# Designing a minibinder against a PaaI family thioesterase

A phenylalanine on one of the target's helices offers its aromatic ring to a binder, with small nonpolar side chains and several acidic ones nearby. The target is a PaaI family thioesterase from a Chloroflexota bacterium, and the binder is a 69-residue minibinder.

Target sequence: MGSRIVEVGPGTLVLAANMTLEDHSFPTGRGPIVHGGAIATLADEALASVAFTLAVEGETTTTSGLQVDYYRPAALGRLVARAVVRHRTRRLAYCHTTVEQDDGKVVAEGRATIAYVRA

Starting binder: SLEGMSKPARRRQLLNANIQVELFKQKVEKAKSEEDKKELIAELERLLRANFKEFSDEQIQELVEQVKN

Predicted starting complex, target first:
Amino acid sequence: MGSRIVEVGPGTLVLAANMTLEDHSFPTGRGPIVHGGAIATLADEALASVAFTLAVEGETTTTSGLQVDYYRPAALGRLVARAVVRHRTRRLAYCHTTVEQDDGKVVAEGRATIAYVRA
Amino acid sequence: SLEGMSKPARRRQLLNANIQVELFKQKVEKAKSEEDKKELIAELERLLRANFKEFSDEQIQELVEQVKN
Repeated sequence: MGSRIVEVGPGTLVLAANMTLEDHSFPTGRGPIVHGGAIATLADEALASVAFTLAVEGETTTTSGLQVDYYRPAALGRLVARAVVRHRTRRLAYCHTTVEQDDGKVVAEGRATIAYVRA
Repeated sequence: SLEGMSKPARRRQLLNANIQVELFKQKVEKAKSEEDKKELIAELERLLRANFKEFSDEQIQELVEQVKN
């Protein structure tokens, strides 16, 4: 997925992706919507990478779990994942993201537990 | 090397490297002296080499150059 960094800081990350009819759509009786798999991919990228904003020299990350809840159909076009590290212990980051449309509606949310390990 | 990685794994590593580049751009922008900027750029290079051992020297240098601009 061709995600772009919109904003980044320690424990924060905003990614955007353009969801196209050709690559990311799912047909419905009311027209195409963004495929749930594409939304999950954007969320996964944001969740895994927001933990990495806090990694130090010699650390990498591994995901132990991922959950995505879909709230409503998403229109094709730009989606934005806004991810944060909600809590960090020595070896773990607990991360959360929303996925939203340009109009500000949240179409999904995700969470992950990320472990820091030696690179 | 990056060539030995799957396409999704390679994409993930490039995203993570660019995240570090963006974080260091912010630090360099706020630095008060040229000495501090040079130290930050050196720190980024060490971090990239330690965390992304599969990246070539050319790839590391291209990422570091982004922080100088």

All structures and binding effects here are model predictions, so experiments might show something different. Each step changes the working design, the best so far, and is compared with it. Substitutions always refer to the binder.

## The binder's loop and first helix

Step 1 is F52E, in the loop after the binder's second helix, where Phe52 rests against the target's own Phe52. The variant ranks worse. Glutamate hardly reaches the target ring, and binder Asn51 loses its hydrogen bond to target Val56 and its packing against Gly58. A charged group is probably a poor cover for this nonpolar surface.

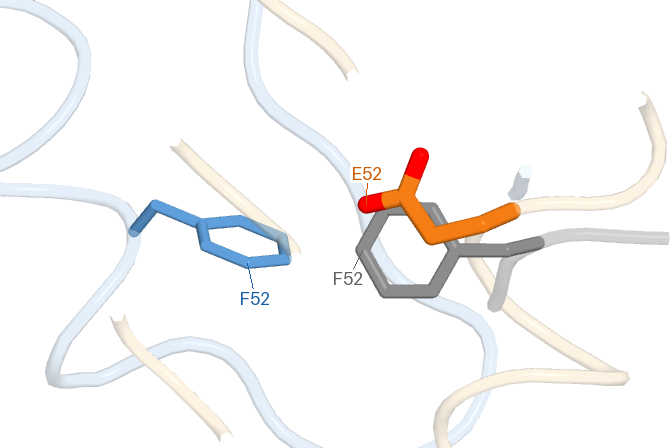
F52E beside target Phe52, with the old side chain gray, the new one orange and target residues blue. The close-ups each come from a single predicted structure, whose polar contacts are dashed; a bond that most other predictions lack is treated as absent in the text.

Step 2 combines I19F and Q26M in the first helix. Ile19 nestles among target Leu13, Ser49 and Thr53, while Gln26 hydrogen-bonds to the backbone of target Val8. This pair ranks far worse, and the binder cannot be placed reliably. Either crowding by the ring or loss of the hydrogen bond could be responsible.

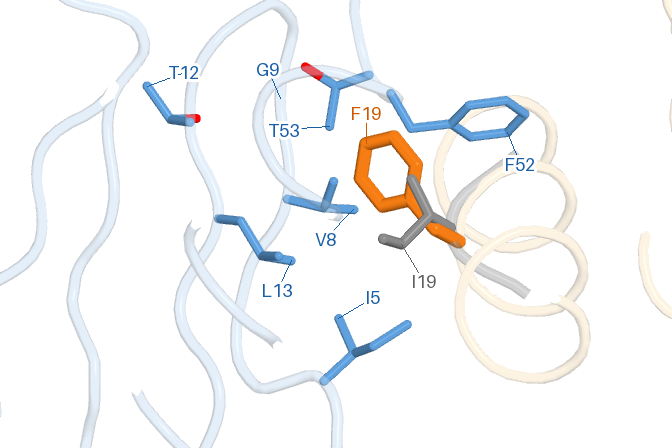
I19F overlaid on the earlier pose, near target Val8, Leu13 and Thr53.

Step 3 brings L15Q and Q20Y. Binder Leu15 lies against target Ile5 and Leu15; Gln20 touches target Phe52 and hydrogen-bonds to its backbone. The modelled interaction gets weaker. Gln15 bonds to target Ser3, and Tyr20 keeps the ring contact while bonding to the backbone of target Ala55. Binder Asn16 and Ile19 lose contact with target Ser49 and Leu13, respectively. Lost nonpolar packing may outweigh the new bonds, though neither substitution is isolated.

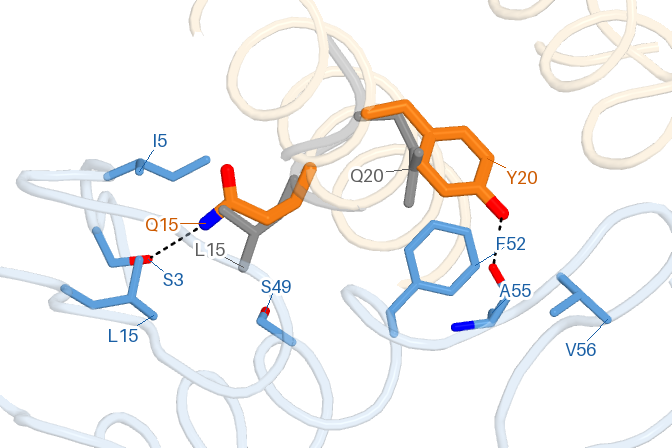
L15Q and Q20Y with target Ser3, Ile5, Leu15, Phe52 and Ala55.

## Facing the target's helix

In step 4, R12K replaces a first-helix arginine that forms a salt bridge with target Asp44. The ranking stays about level. Lysine hydrogen-bonds to the backbone of target Thr61 instead, perhaps compensating for the bridge.

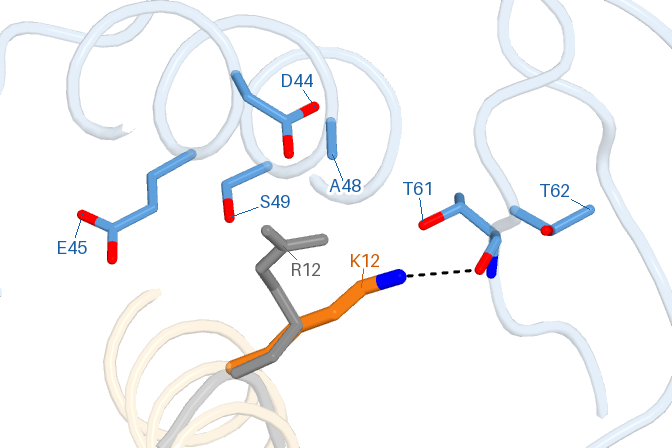
R12K near target Asp44, Glu45 and Thr61.

Step 5, R12H, changes the same partner of target Asp44. The modelled interaction is essentially unchanged. Histidine bonds to target Ser49, so in this design another polar contact can apparently stand in for the salt bridge. Arg12 stays.

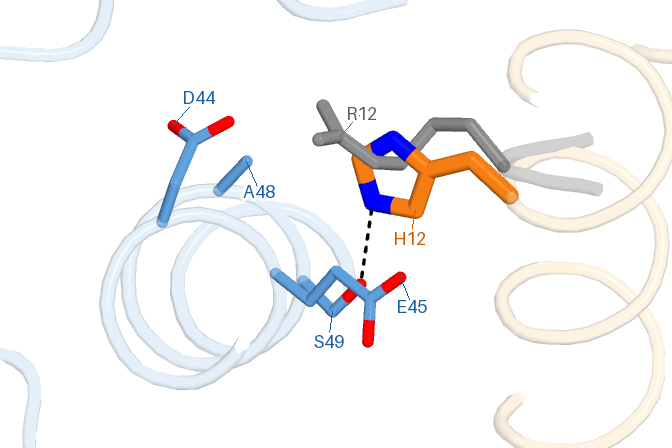
R12H with target Asp44, Glu45 and Ser49.

Step 6 is N16D, one helical turn along, where asparagine hydrogen-bonds to target Ser49 and touches Phe52. It ranks about the same. Aspartate, similar in shape and also a hydrogen-bond acceptor, keeps both contacts.

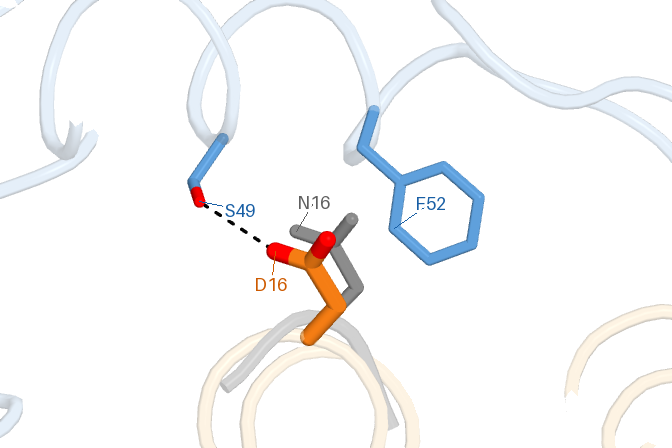
N16D beside target Ser49 and Phe52.

## Around the target's acidic loop

Step 7 makes N51S in the binder's second helix. Asn51 hydrogen-bonds to the backbone of target Val56, Gly58 and Glu59 and leans against Glu57 and Gly58. The variant ranks better and becomes the working design. Serine retains just the bonds to Gly58 and Glu59. The contacts alone do not explain the gain, though a smaller side chain may fit more easily against this backbone.

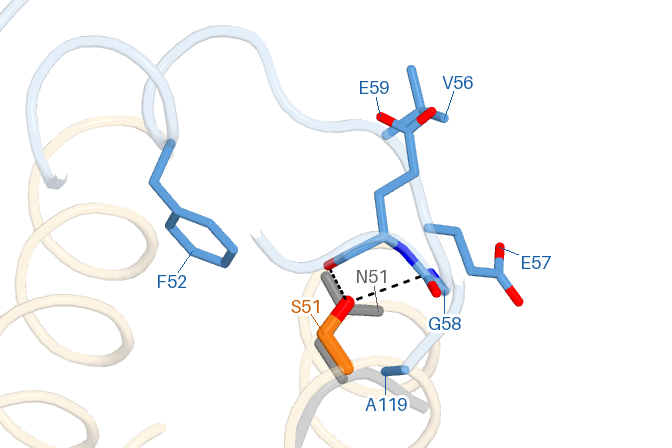
N51S beside target Val56, Glu57, Gly58 and Glu59.

## Nonpolar contacts and their surroundings

Step 8 pairs L15K with I19M. Binder Leu15 covers target Ile5 and Leu15, and Ile19 now touches target Ile5 as well as Leu13, Ser49 and Thr53. The ranking falls sharply, with no dependable bound structure. A charge on a nonpolar patch, or a flexible chain replacing a branched one, could each disturb the fit.

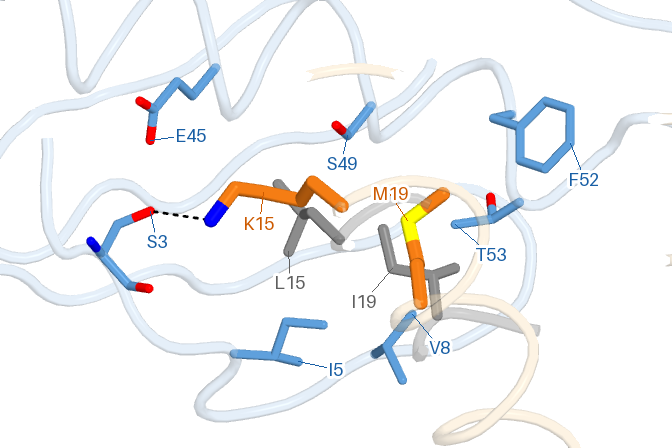
L15K and I19M with target Ile5, Val8, Ser49 and Thr53.

Step 9, L47V, shortens a second-helix leucine that only grazes target Glu57. Little changes in the ranking. Valine makes fuller contact with Glu57, while binder Gln20 loses its backbone bond to target Phe52, possibly an even trade.

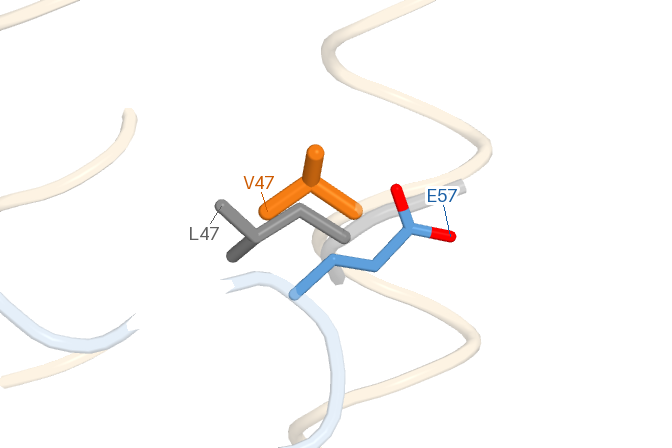
L47V next to target Glu57.

Step 10 is K53V, at a loop lysine that hydrogen-bonds to the backbone of target Ala119. The modelled interaction holds roughly steady. Valine has no lasting target contact, suggesting that this bond contributes little.

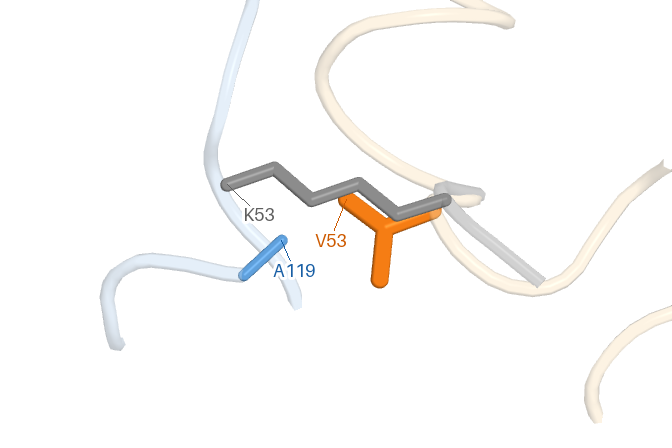
K53V near target Ala119.

In step 11, N16Q lengthens the side chain that meets target Ser49 and Phe52. The variant ranks level with the working design. Glutamine keeps the ring contact without the Ser49 bond, so that bond seems dispensable.

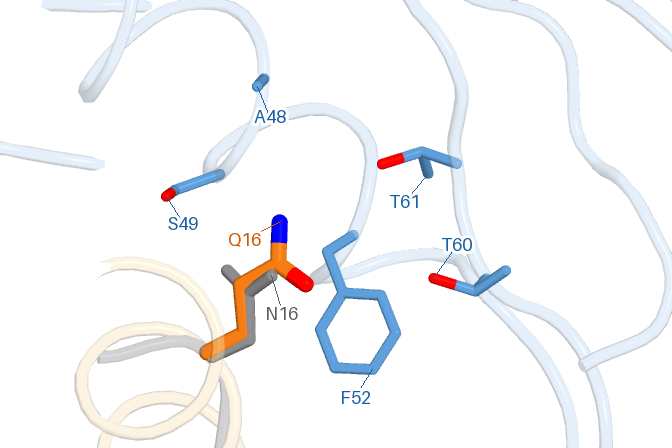
N16Q with target Ala48, Ser49 and Phe52.

Step 12, Q20F, replaces the glutamine that meets both the side chain and backbone of target Phe52. There is no clear shift in rank. Phenylalanine preserves the packing but cannot make the hydrogen bond. This tolerance of a ring casts suspicion on L15Q in step 3, although tyrosine is not tested alone.

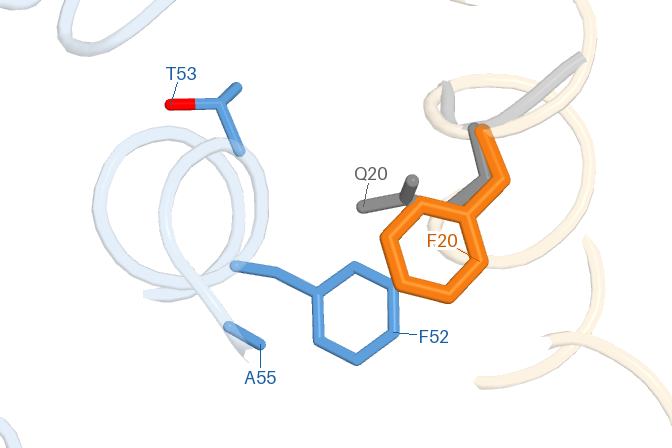
Q20F beside target Phe52, Thr53 and Ala55.

Step 13 applies I19F alone, at the isoleucine lodged among target Ile5, Leu13, Ser49 and Thr53. It ranks far worse, and no trustworthy binding arrangement emerges. The space is probably too tight for a rigid ring, and this substitution could by itself account for step 2.

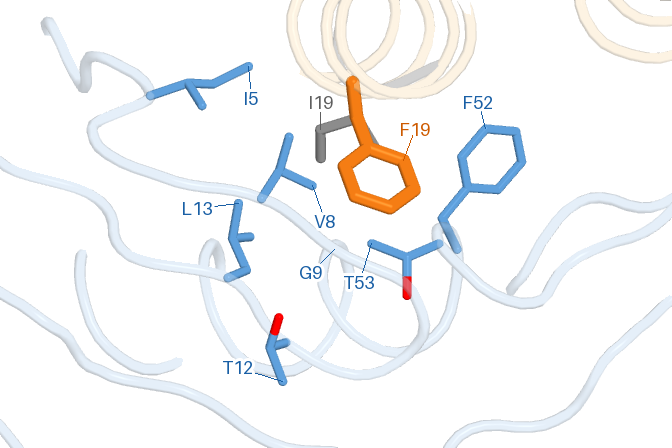
I19F superimposed on the earlier pose, among target Ile5, Leu13 and Thr53.

Step 14 combines L15I, at the leucine covering target Ile5 and Leu15, with A50Y, at a second-helix alanine touching target Glu57. The modelled interaction gets much weaker. Ile15 only brushes target Ile5, Glu45 and Ser49. Tyr50 still meets Glu57, which gains a salt bridge from binder Arg46. Isoleucine's branching near the backbone may spoil the packing, but tyrosine's bulk could also be the cause.

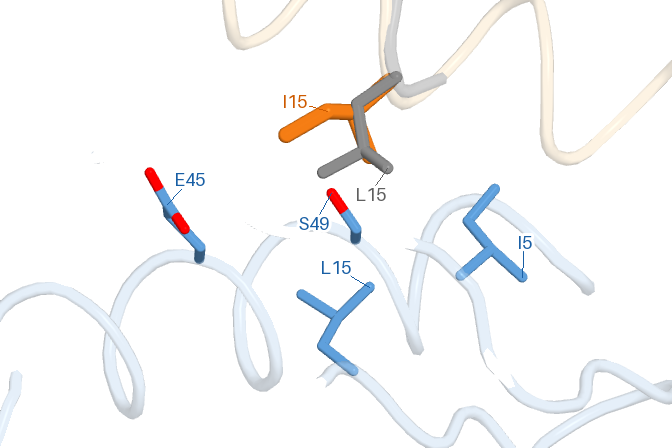
L15I with target Ile5, Leu15, Glu45 and Ser49.

## The middle of the first helix

Step 15 introduces N16W and N18E. Asn16 contacts target Ser49 and Phe52, while Asn18 scarcely reaches target Ile5. Together they rank better, and both enter the working design. Trp16 spreads over target Ala48, Ser49 and Phe52 and still hydrogen-bonds to Ser49; Glu18 settles against Ile5. Binder Arg12 and Leu15 both gain contact with target Glu45, although binder Gln20, Ser51 and Lys53 lose hydrogen bonds to the target backbone. Broader packing plausibly outweighs those losses.

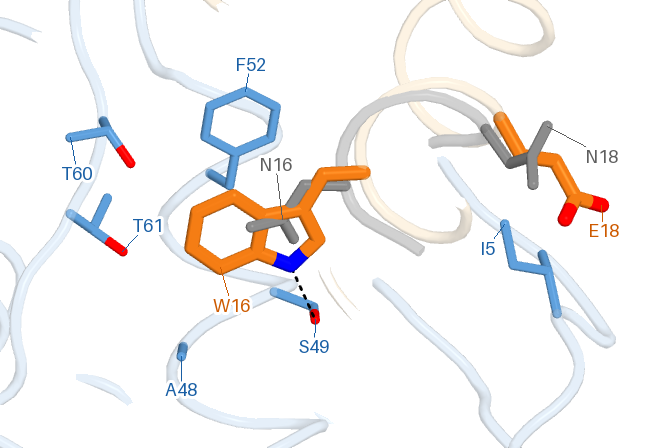
N16W and N18E with target Ile5, Ala48, Ser49 and Phe52.

Step 16, W16N, takes the indole off target Ala48, Ser49 and Phe52 while keeping binder Glu18. The modelled interaction weakens. The lost backbone bonds return, but the Ala48 contact and the new Glu45 contacts disappear. Tryptophan therefore contributes in its own right, probably by covering surface that the smaller side chains tried here cannot.

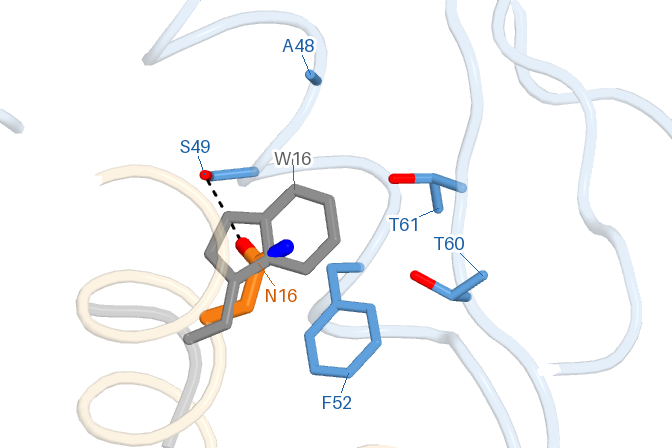
W16N beside target Ala48, Ser49 and Phe52.

In step 17, E18G removes the side chain resting on target Ile5. This ranks worse, so Glu18 stays. Glycine makes almost no contact and also favors helices less, either of which could explain the drop. Whether glutamate improves on the original asparagine is not tested separately.

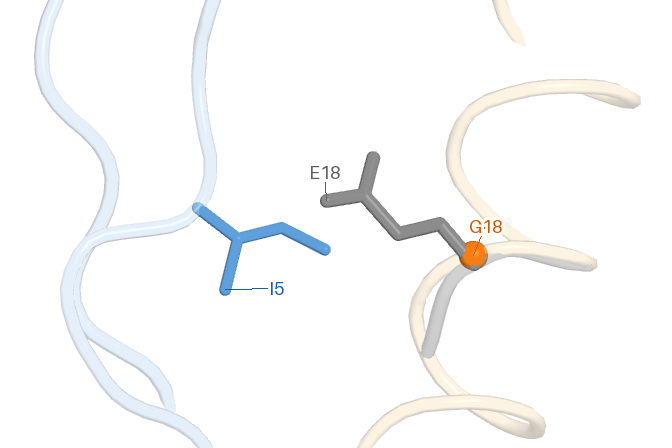
E18G next to target Ile5.

## The two ends of the site

Step 18 is F52L, at the binder loop residue lying against target Phe52. The modelled interaction gets stronger, and Leu52 joins the working design. Leucine keeps the ring contact, binder Gln20 regains its backbone bond, and binder Arg46 forms a salt bridge with target Glu57. Unlike glutamate, leucine is nonpolar, and its smaller size may let its neighbors approach more closely.

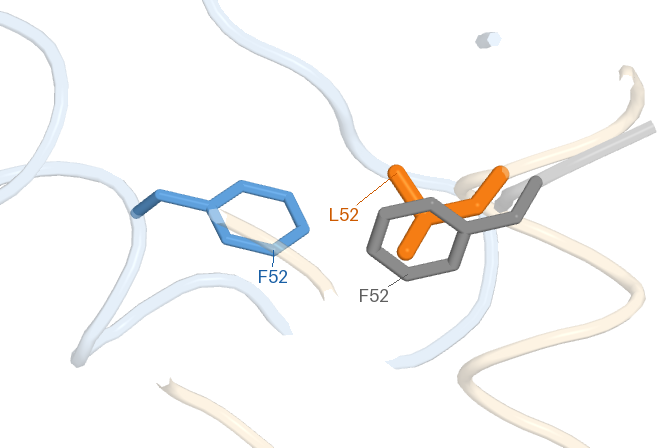
F52L against target Phe52.

Step 19, R12N, replaces the arginine now bridging target Asp44 and Glu45. The variant ranks far worse, and its placement on the target is uncertain. Short, neutral asparagine may fail to reach either these acids or the alternative partners that lysine and histidine find. Those variants lack Trp16, however, so the design may also have become more dependent on arginine.

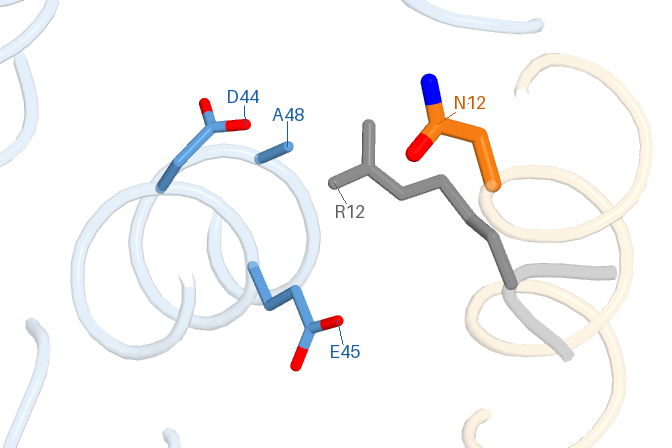
R12N near target Asp44, Glu45 and Ala48.

## What this target wants from a binder

The best design is the one from step 18, carrying N16W, N18E, N51S and F52L. It ranks far better than the start, and its interface is predicted with confidence.

Final binder: SLEGMSKPARRRQLLWAEIQVELFKQKVEKAKSEEDKKELIAELERLLRASLKEFSDEQIQELVEQVKN

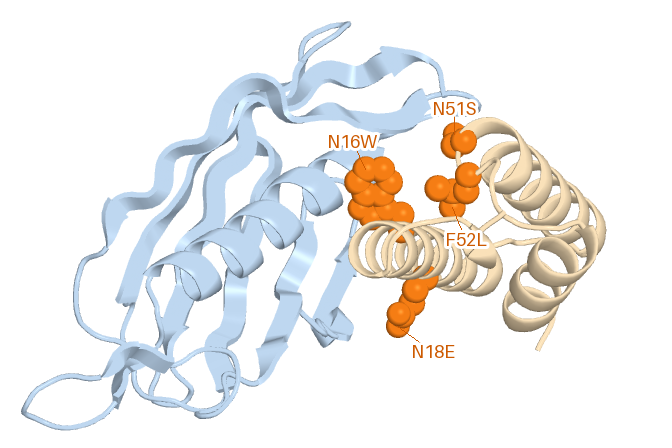
The final complex, with the target pale blue, the binder pale orange and side chains that differ from the start as orange spheres.

The predictions favor a closely fitted nonpolar face on the binder's first helix. Ile19 fills the space among target Ile5, Leu13, Ser49 and Thr53, and phenylalanine should be avoided there. Binder Leu15 covers target Ile5 and Leu15; every variant changing it ranks worse, though each also carries another substitution. Position 16 favors tryptophan's broad ring over target Ala48, Ser49 and Phe52, and position 18 favors glutamate over glycine beside target Ile5.

On the binder's loop, position 52 does best with leucine against target Phe52, and poorly with glutamate. Next door, a small serine at position 51 suits the backbone of target Gly58 and Glu59. Facing target Asp44 and Glu45, the predictions favor keeping Arg12 and avoiding asparagine. Binder positions 20, 47 and 53 tolerate the single substitutions tried. Overall, the modelled interaction appears to depend more on well-fitted side chains than on keeping every hydrogen bond.